User: The target is a bacterial CobW/HypB/UreG nucleotide-binding domain-containing protein.

Target: MKSDLTLINIREEILSENKELADQLRVRLRERQVYLVNLMSAPGSGKTSLILRTVAALRGTFRIAVIEGDVDSAVDAERVAAEEIPAVQIKTGGSCHLTAAMVERGLAALPLDSLDLLFLENIGNLICPVGSDTGANLNVALVSIPEGDDKPLKYPKIFKTSDAFVVNKTDVQAYFDFDLEAFRSRVRRLNRDAPIFEVSCKTGEGLDVWSAWLAERVRTEFRVAATQPDGLAGR

Starting minibinder: DITARERGRFITVTRRFSELVLDENGRPVRVIPEIDVIFPITGSPSANRRRAREIIRRIEEADRRAERRRRR

Here is the predicted structure of the unmutated complex.
């Protein structure tokens, strides 16, 4: 009795507190003019590679940092740090998703006054992250050609609720039975408006369109002034 | 507790304490996770120590804010 009621009450309290904190994070991020992107995918879809390629395209315009979610590893955060991008790793210890409280801890470790754009690399999972508000301004779902074209049928919630989609690894399409038109149709049954970007992080194809779209979302959200970001190398 | 370590070409500032919370299935869900802030060793040793101390201060401030929210 006591243990069961305690677990139920704690879970309900955590969910209510998470929504409130996520809303507070969005207010704080808006006040600081910082745009937060939550990136979700299955393992191996290329989330870290997409982030690194996007940073390479946008770091001349925006001051960028990355928050990496991982159960037990620092490998992705070290990849980011090796490119001299501010990196925070959140080790969840067993959670398959990031909560707003976890994101707040990562944000607190960053110099927000010196940043314009943050990537949150969520745990590699297509189910768990969908149900937890991270406080992000934009939710992006990433899939890859080798994963097949049927993820919208198997995991409808992430496709229904995401603001944008990226299909990575288009360079290997000839080797896989992936029907891009069928994929688009399946997404559109669940999500009428969100754009779908086809990219290869290996070759660079399509990254310019994705990066330009994201840059415009950032500018539109905060009306970021056309000024040089502080602290960029090459001045 | 917060520590700073050099490992290879990086300095890692780690906050190790977490609040352990269980979900409806009895699985551990950490509300305040372990945080690693990882940055490359660049510049002088004193500059790297200053950067580490600044990161530590930010984490400590966030911990105090989170504690106040829980107590309401």
């Amino acid at each position: 009795m006591k243990s069961d009621l305690t677990l139920i009450n704690i879970r309900e309290e955590i969910l209510s507190e998470n929504k409130e904190l996520a809303d507070q994070l969005r207010v704080r991020l808006r006040e600081r003019q910082v745009y937060l992107v939550n990136l979700m995918s299955a393992p191996g879809s290329g989330k870290t590679s997409l982030i690194l390629r996007t940073v390479a395209a946008l770091r001349g315009t925006f001051r960028i940092a990355v928050i990496e979610g991982d159960v037990d590893s620092a490998v992705d955060a070290e990849r980011v740090a090796a490119e001299e991008i501010p990196a925070v790793q959140i080790k969840t210890g067993g959670s398959c998703h990031l909560t707003a409280a976890m994101v707040e801890r990562g944000l607190a470790a960053l110099p927000l006054d010196s940043l314009d754009l943050l990537f949150l690399e969520n745990i590699g999972n297509l189910i768990c992250p969908v149900g937890s508000d991270t406080g992000a301004n934009l939710n992006v779902a990433l899939v890859s050609i080798p994963e097949g074209d049927d993820k919208p049928l198997k995991y409808p919630k992430i496709f229904k609720t995401s603001d944008a989609f990226v299909v990575n690894k288009t360079d290997v399409q000839a080797y896989f039975d992936f029907d891009l038109e069928a994929f688009r149709s399946r997404v559109r049954r669940l999500n009428r408006d969100a754009p779908i970007f086809e990219v290869s992080c290996k070759t660079g194809e399509g990254l310019d369109v994705w990066s330009a779209w994201l840059a415009e979302r950032v500018r539109t959200e905060f009306r970021v002034a056309a000024t040089q970001p502080d602290g960029l190398a090459g001045r | 507790d917060i520590t700073a370590r050099e490992r290879g070409r990086f300095i890692t500032v780690t906050r190790r304490f977490s609040e352990l919370v269980l979900d409806e299935n009895g699985r551990p869900v950490r509300v305040i996770p372990e945080i690693d802030v990882i940055f490359p060793i660049t510049g002088s040793p004193s500059a790297n120590r200053r950067r580490a101390r600044e990161i530590i201060r930010r984490i400590e401030e966030a911990d105090r804010r989170a504690e106040r929210r829980r107590r309401r």

Advisor: The structures and binding effects that follow are predictions, not measurements, and may be mistaken.

User: Does the A62M mutant outperform the starting design at binding?

Advisor: No, they are predicted to perform alike. In the binder's helix, A62 only grazes target A108. The longer methionine rests against target R105 and A108, but binder R58 loses target A109, perhaps offsetting that gain. The start remains the working design.

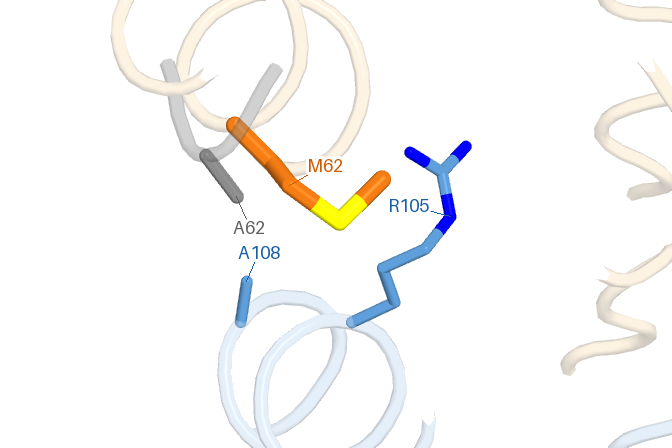
A62M beside target R105 and A108, with the old side chain gray, the new one orange and target residues blue. In every panel, a dashed line is a polar contact in that particular model; the description keeps to bonds found in a majority of the models.

User: Is F10A with D63E a tighter or looser binder than the working design?

Advisor: Looser, by prediction, with no reliable bound arrangement. Strand 2's F10 originally covers target A81 and A82, and helix residue D63 forms a salt bridge with target R105. Alanine removes the ring, while glutamate lengthens the acidic side chain; either could hurt.

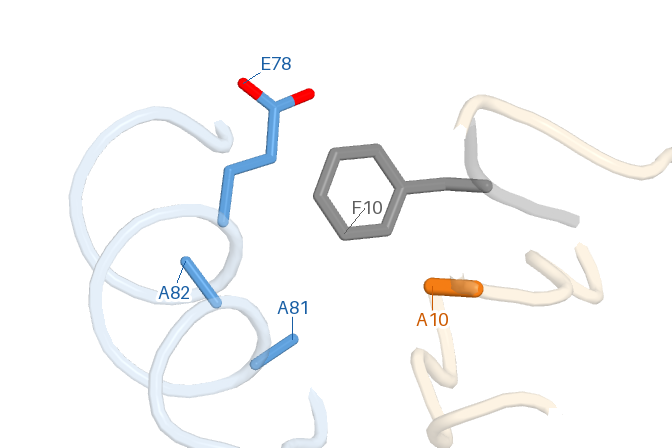
F10A near target E78, A81 and A82.

User: Is E24I with I35N worth synthesizing for tighter binding?

Advisor: No, it is expected to bind far worse, and its placement is uncertain. Loop residue E24 has no lasting target contact, whereas strand 3's I35 nestles against target I90 and R105. Polar asparagine plausibly suits that spot poorly, though neither mutation is isolated.

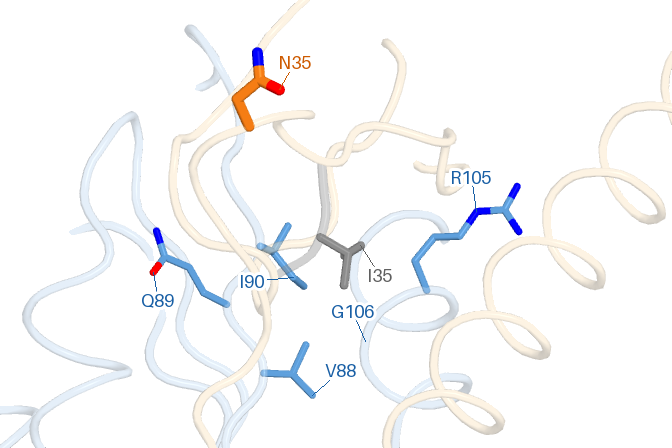
I35N overlaid on the earlier pose, near target V88, I90 and R105.

User: Does S18P with I55T outperform the working design?

Advisor: Yes, it is predicted to bind better and becomes the working design. Position 18 in strand 2 has no steady contact before or after, and helix position 55 still only brushes target A109, so local contacts don't explain the gain. The binder shifts: its F17 meets target M102 and R105, and its E19 hydrogen-bonds to target T99, while its I32, P33 and R58 lose target R105, I90 and A109, respectively.

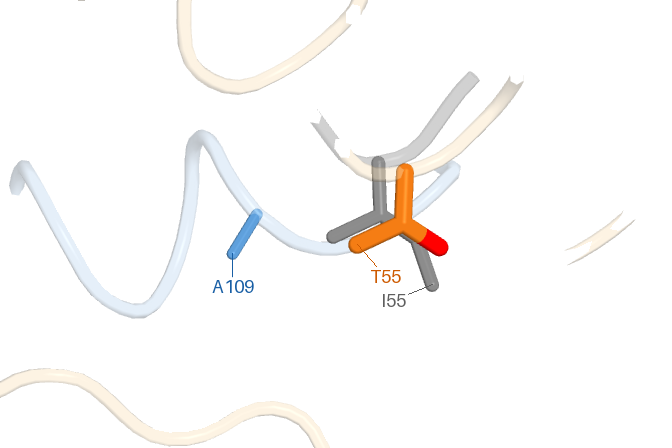
I55T beside target A109.

User: Does E19M with R70A make binding tighter or looser?

Advisor: Much looser, as modelled. Methionine gives up E19's hydrogen bond to target T99 and its packing against T99 and M102. In the helix, R70A removes a positive charge near target R105, which might otherwise help. The binder moves, separating its F17 from target M102 and R105 and its L20 from target I14. New contacts elsewhere apparently cannot compensate.

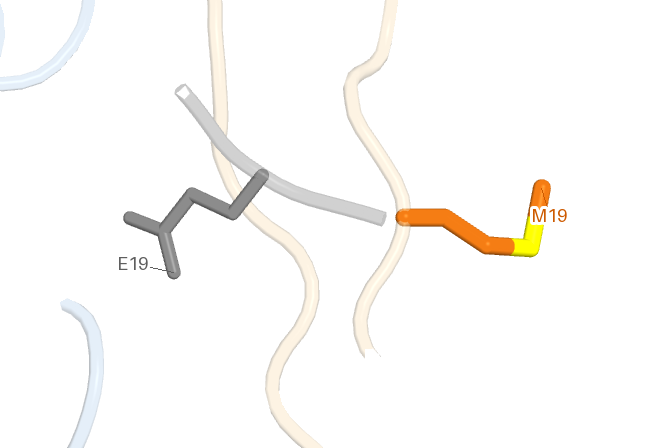
E19M, with the old binder overlaid on the new pose.

User: Would E34L with I35K be worth making?

Advisor: No, predicted binding is far worse, with no dependable pose. In strand 3, E34 pairs with target K91 through both backbone and charge, and leucine cannot keep that salt bridge. Lysine at 35 puts a positive charge where isoleucine meets target I90 and R105. Both could contribute.

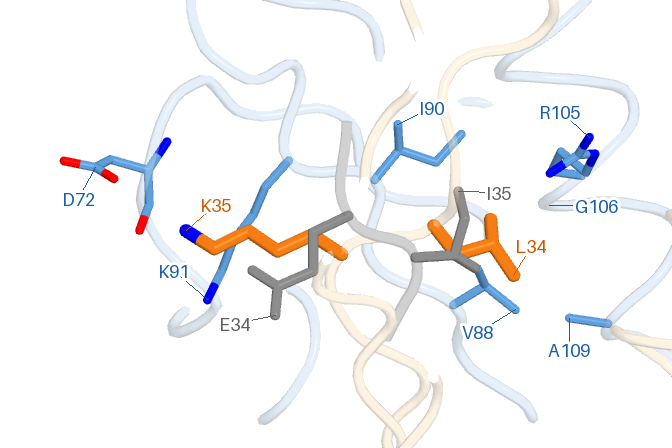
I35K and E34L overlaid on the earlier pose, near target I90, K91 and R105.

User: Does E19T with R65V beat the working design?

Advisor: No, it is predicted to underperform. The shorter threonine loses target T99 and M102, while valine in the helix removes a like charge near target R28. The binder shifts, and its F17, L20 and L22 lose target M102, I14 and R11, respectively, which may outweigh any relief from repulsion.

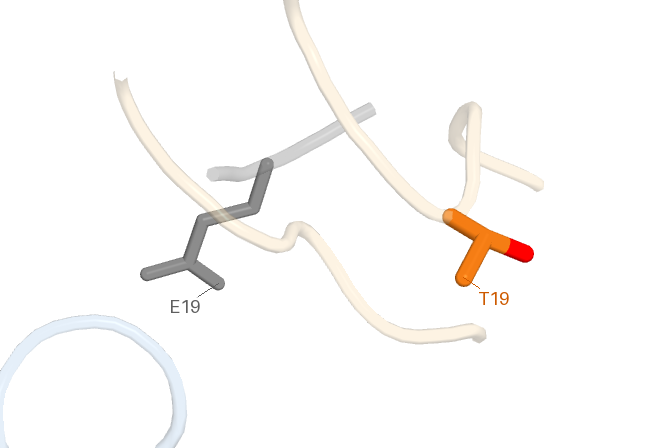
E19T, with the old binder superimposed on the new pose.

User: Is F17N with I38V tighter or looser?

Advisor: Far looser in the prediction. Asparagine loses the ring's packing against target M102 and R105. In strand 3, valine keeps the backbone bond to target A87 and contact with A81, but no longer reaches A77. The pose shifts and binder E19 also disengages. Lost nonpolar packing is a likely cause, though each mutation's share is unclear.

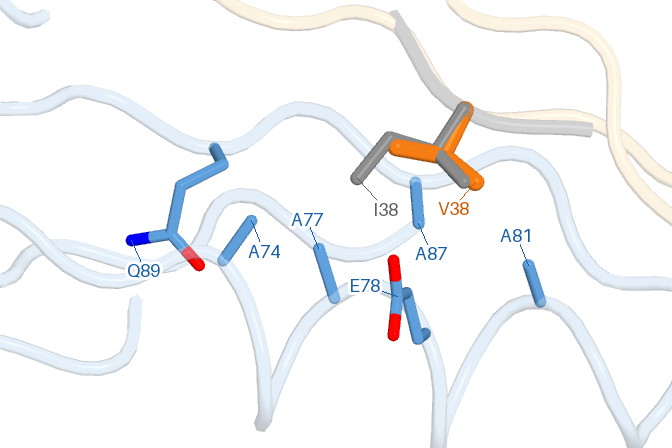
I38V near target A77, A81 and A87.

User: Should I synthesize V21N with P28W for better affinity?

Advisor: Probably not; computed binding looks unchanged. Strand 2's V21 skims target I14, S95, T99 and M102, and strand 3's P28 lies against target L7, I10 and I14. Neither replacement holds a steady contact, so the contacts don't explain this tolerance. Neither is kept.

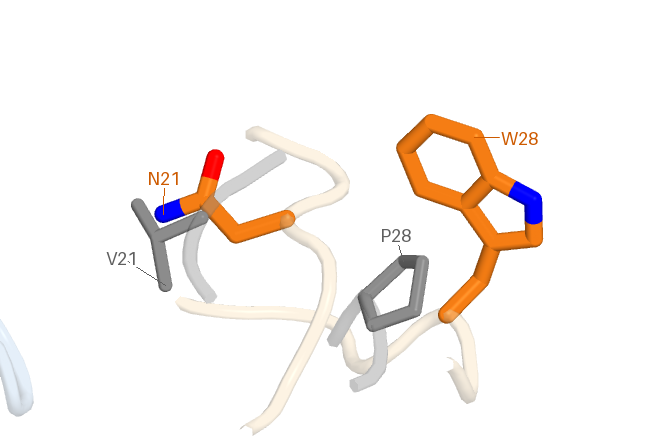
P28W and V21N, with the old binder overlaid on the new pose.

User: Does P33L outperform the working design?

Advisor: Yes, it is predicted to, and it joins S18P and I55T. In strand 3, proline touches target T92 and M102; leucine instead meets I90 and M102. A larger hydrophobic side chain may fit those nonpolar neighbours better, and leucine generally suits a strand better than proline. Binder E19 trades target T99 for a salt bridge with R105, and binder F17 loses target M102, so those earlier contacts appear dispensable.

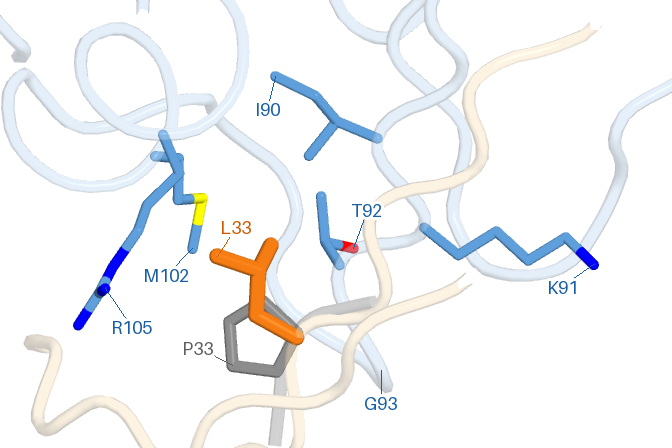
P33L near target I90, T92, M102 and R105.

User: Does L33P with I38V tighten or loosen binding?

Advisor: It loosens predicted binding. Restoring proline swaps target I90 for T92, while valine again loses target A77 but keeps its backbone bond. Undoing the previous gain could be enough, so valine's own effect remains uncertain.

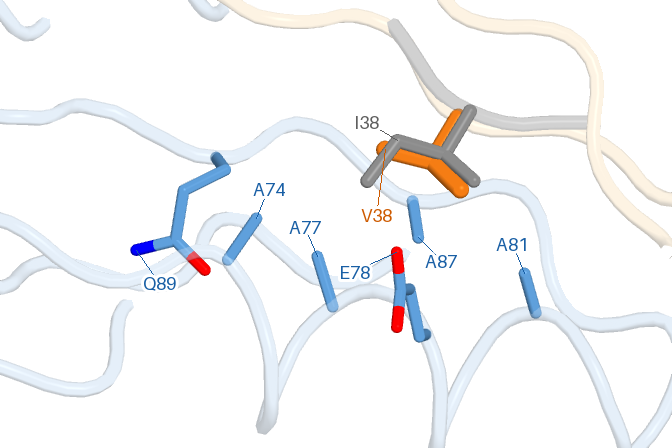
I38V beside target A77, E78, A81 and A87.

User: Is L20M with A62S worth synthesizing?

Advisor: Probably not; expected affinity is about the same, so the working design stands. In strand 2, methionine preserves leucine's hydrophobic contact with target I14. Serine, small like alanine, only brushes target R105 and A108, and now E104.

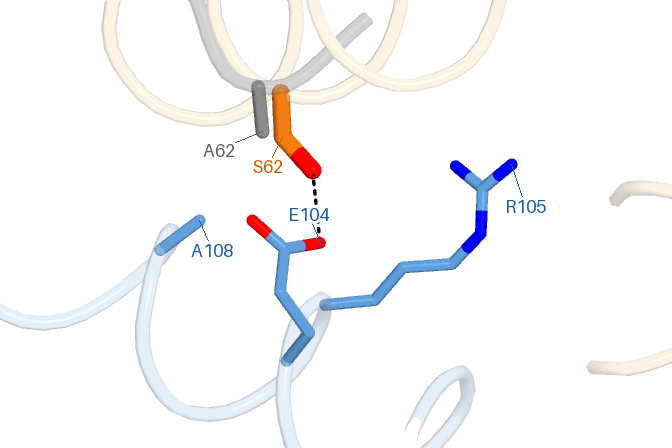
A62S near target E104, R105 and A108.

User: Does F10I with L22I bind better than the working design?

Advisor: No, it is modelled to bind worse. Both sit in strand 2. Isoleucine at 10 keeps target E78 but loses A81 and A82, whereas position 22 retains target R11, I14 and L15. That points toward the missing ring without isolating it.

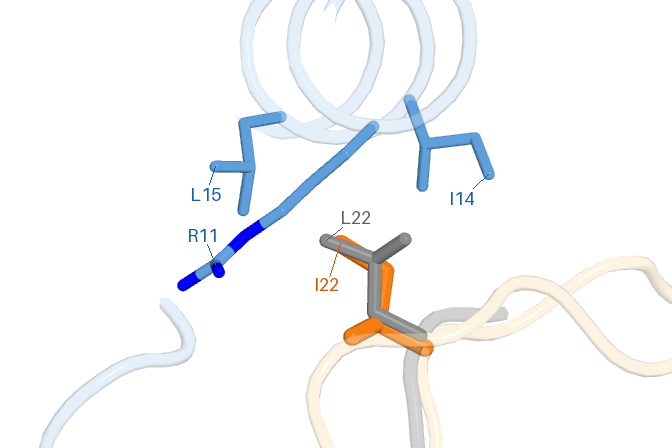
L22I against target R11, I14 and L15.

User: Is V31S with R65A tighter or looser?

Advisor: Neither; predicted affinity roughly matches the working design, which stays. In strand 3, serine exchanges valine's packing against target G93 for a hydrogen bond to the target's T92 backbone. R65A removes both repulsion from target R28 and a salt bridge with target E104. These trades may cancel.

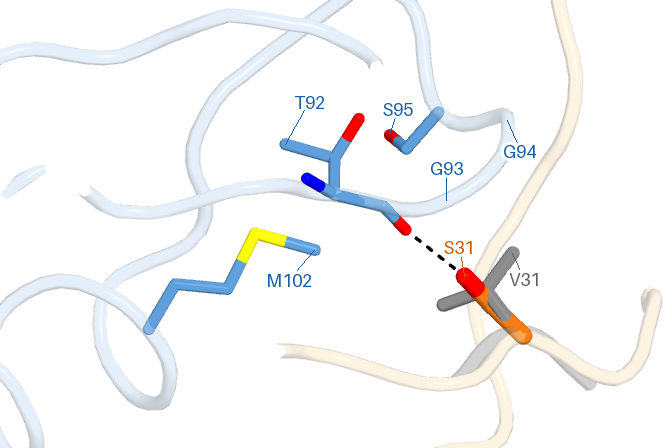
V31S near target T92 and G93.

User: Is P40R with A62G worth making for tighter binding?

Advisor: Yes, likely; it is predicted to bind better, and both mutations are kept. In strand 3, P40 scarcely reaches target A81, whereas arginine lies against target A82 and forms a salt bridge with E84. Glycine at 62 retains alanine's faint contacts with target R105 and A108. The new charge pair is the plausible explanation, though the mutations are not separated.

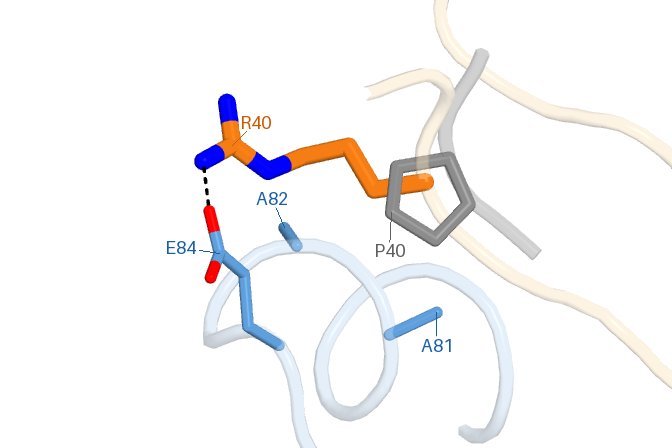
P40R near target A81, A82 and E84.

User: Which design is best overall?

Advisor: The one carrying S18P, P33L, P40R, I55T and A62G. It is predicted to bind far better than the start, with a confidently modelled interface.

Final design: DITARERGRFITVTRRFPELVLDENGRPVRVILEIDVIFRITGSPSANRRRARETIRRIEEGDRRAERRRRR

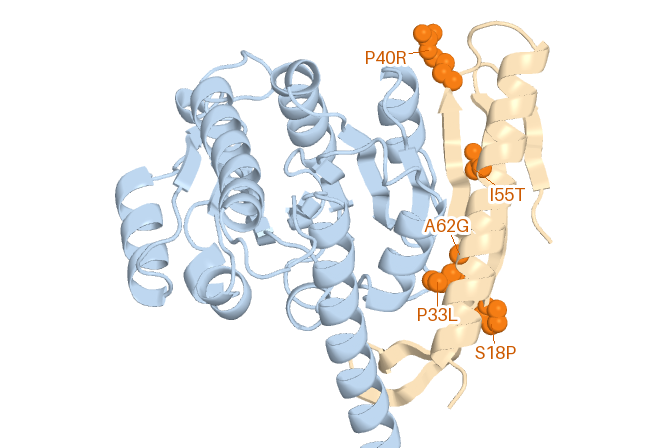
The final complex, with the target pale blue, the binder pale orange and side chains that differ from the start as orange spheres.

User: What does this target want from a binder?

Advisor: The predictions favor a strand whose E34, D36 and I38 make backbone hydrogen bonds to target K91, Q89 and A87. Hydrophobic side chains surround that pairing: binder L33 against target M102, I35 against target I90, F17 against target R105, and F10 and I38 against the target helix around A81. Binder L20 and L22 cover target I14, with methionine tolerated at 20.

They also favor complementary charges: acidic binder E34 and D36 for target K91, D63 for target R105, and basic R40 and R69 for target E84 and E104. Binder positions 21, 28, 31 and 62 appear more forgiving.

The predictions argue against proline at binder position 33. On the less direct evidence of paired mutations, they also discourage polar or charged residues at 35, removing the rings at 10 and 17, shortening I38, and replacing the glutamates at 19 and 34.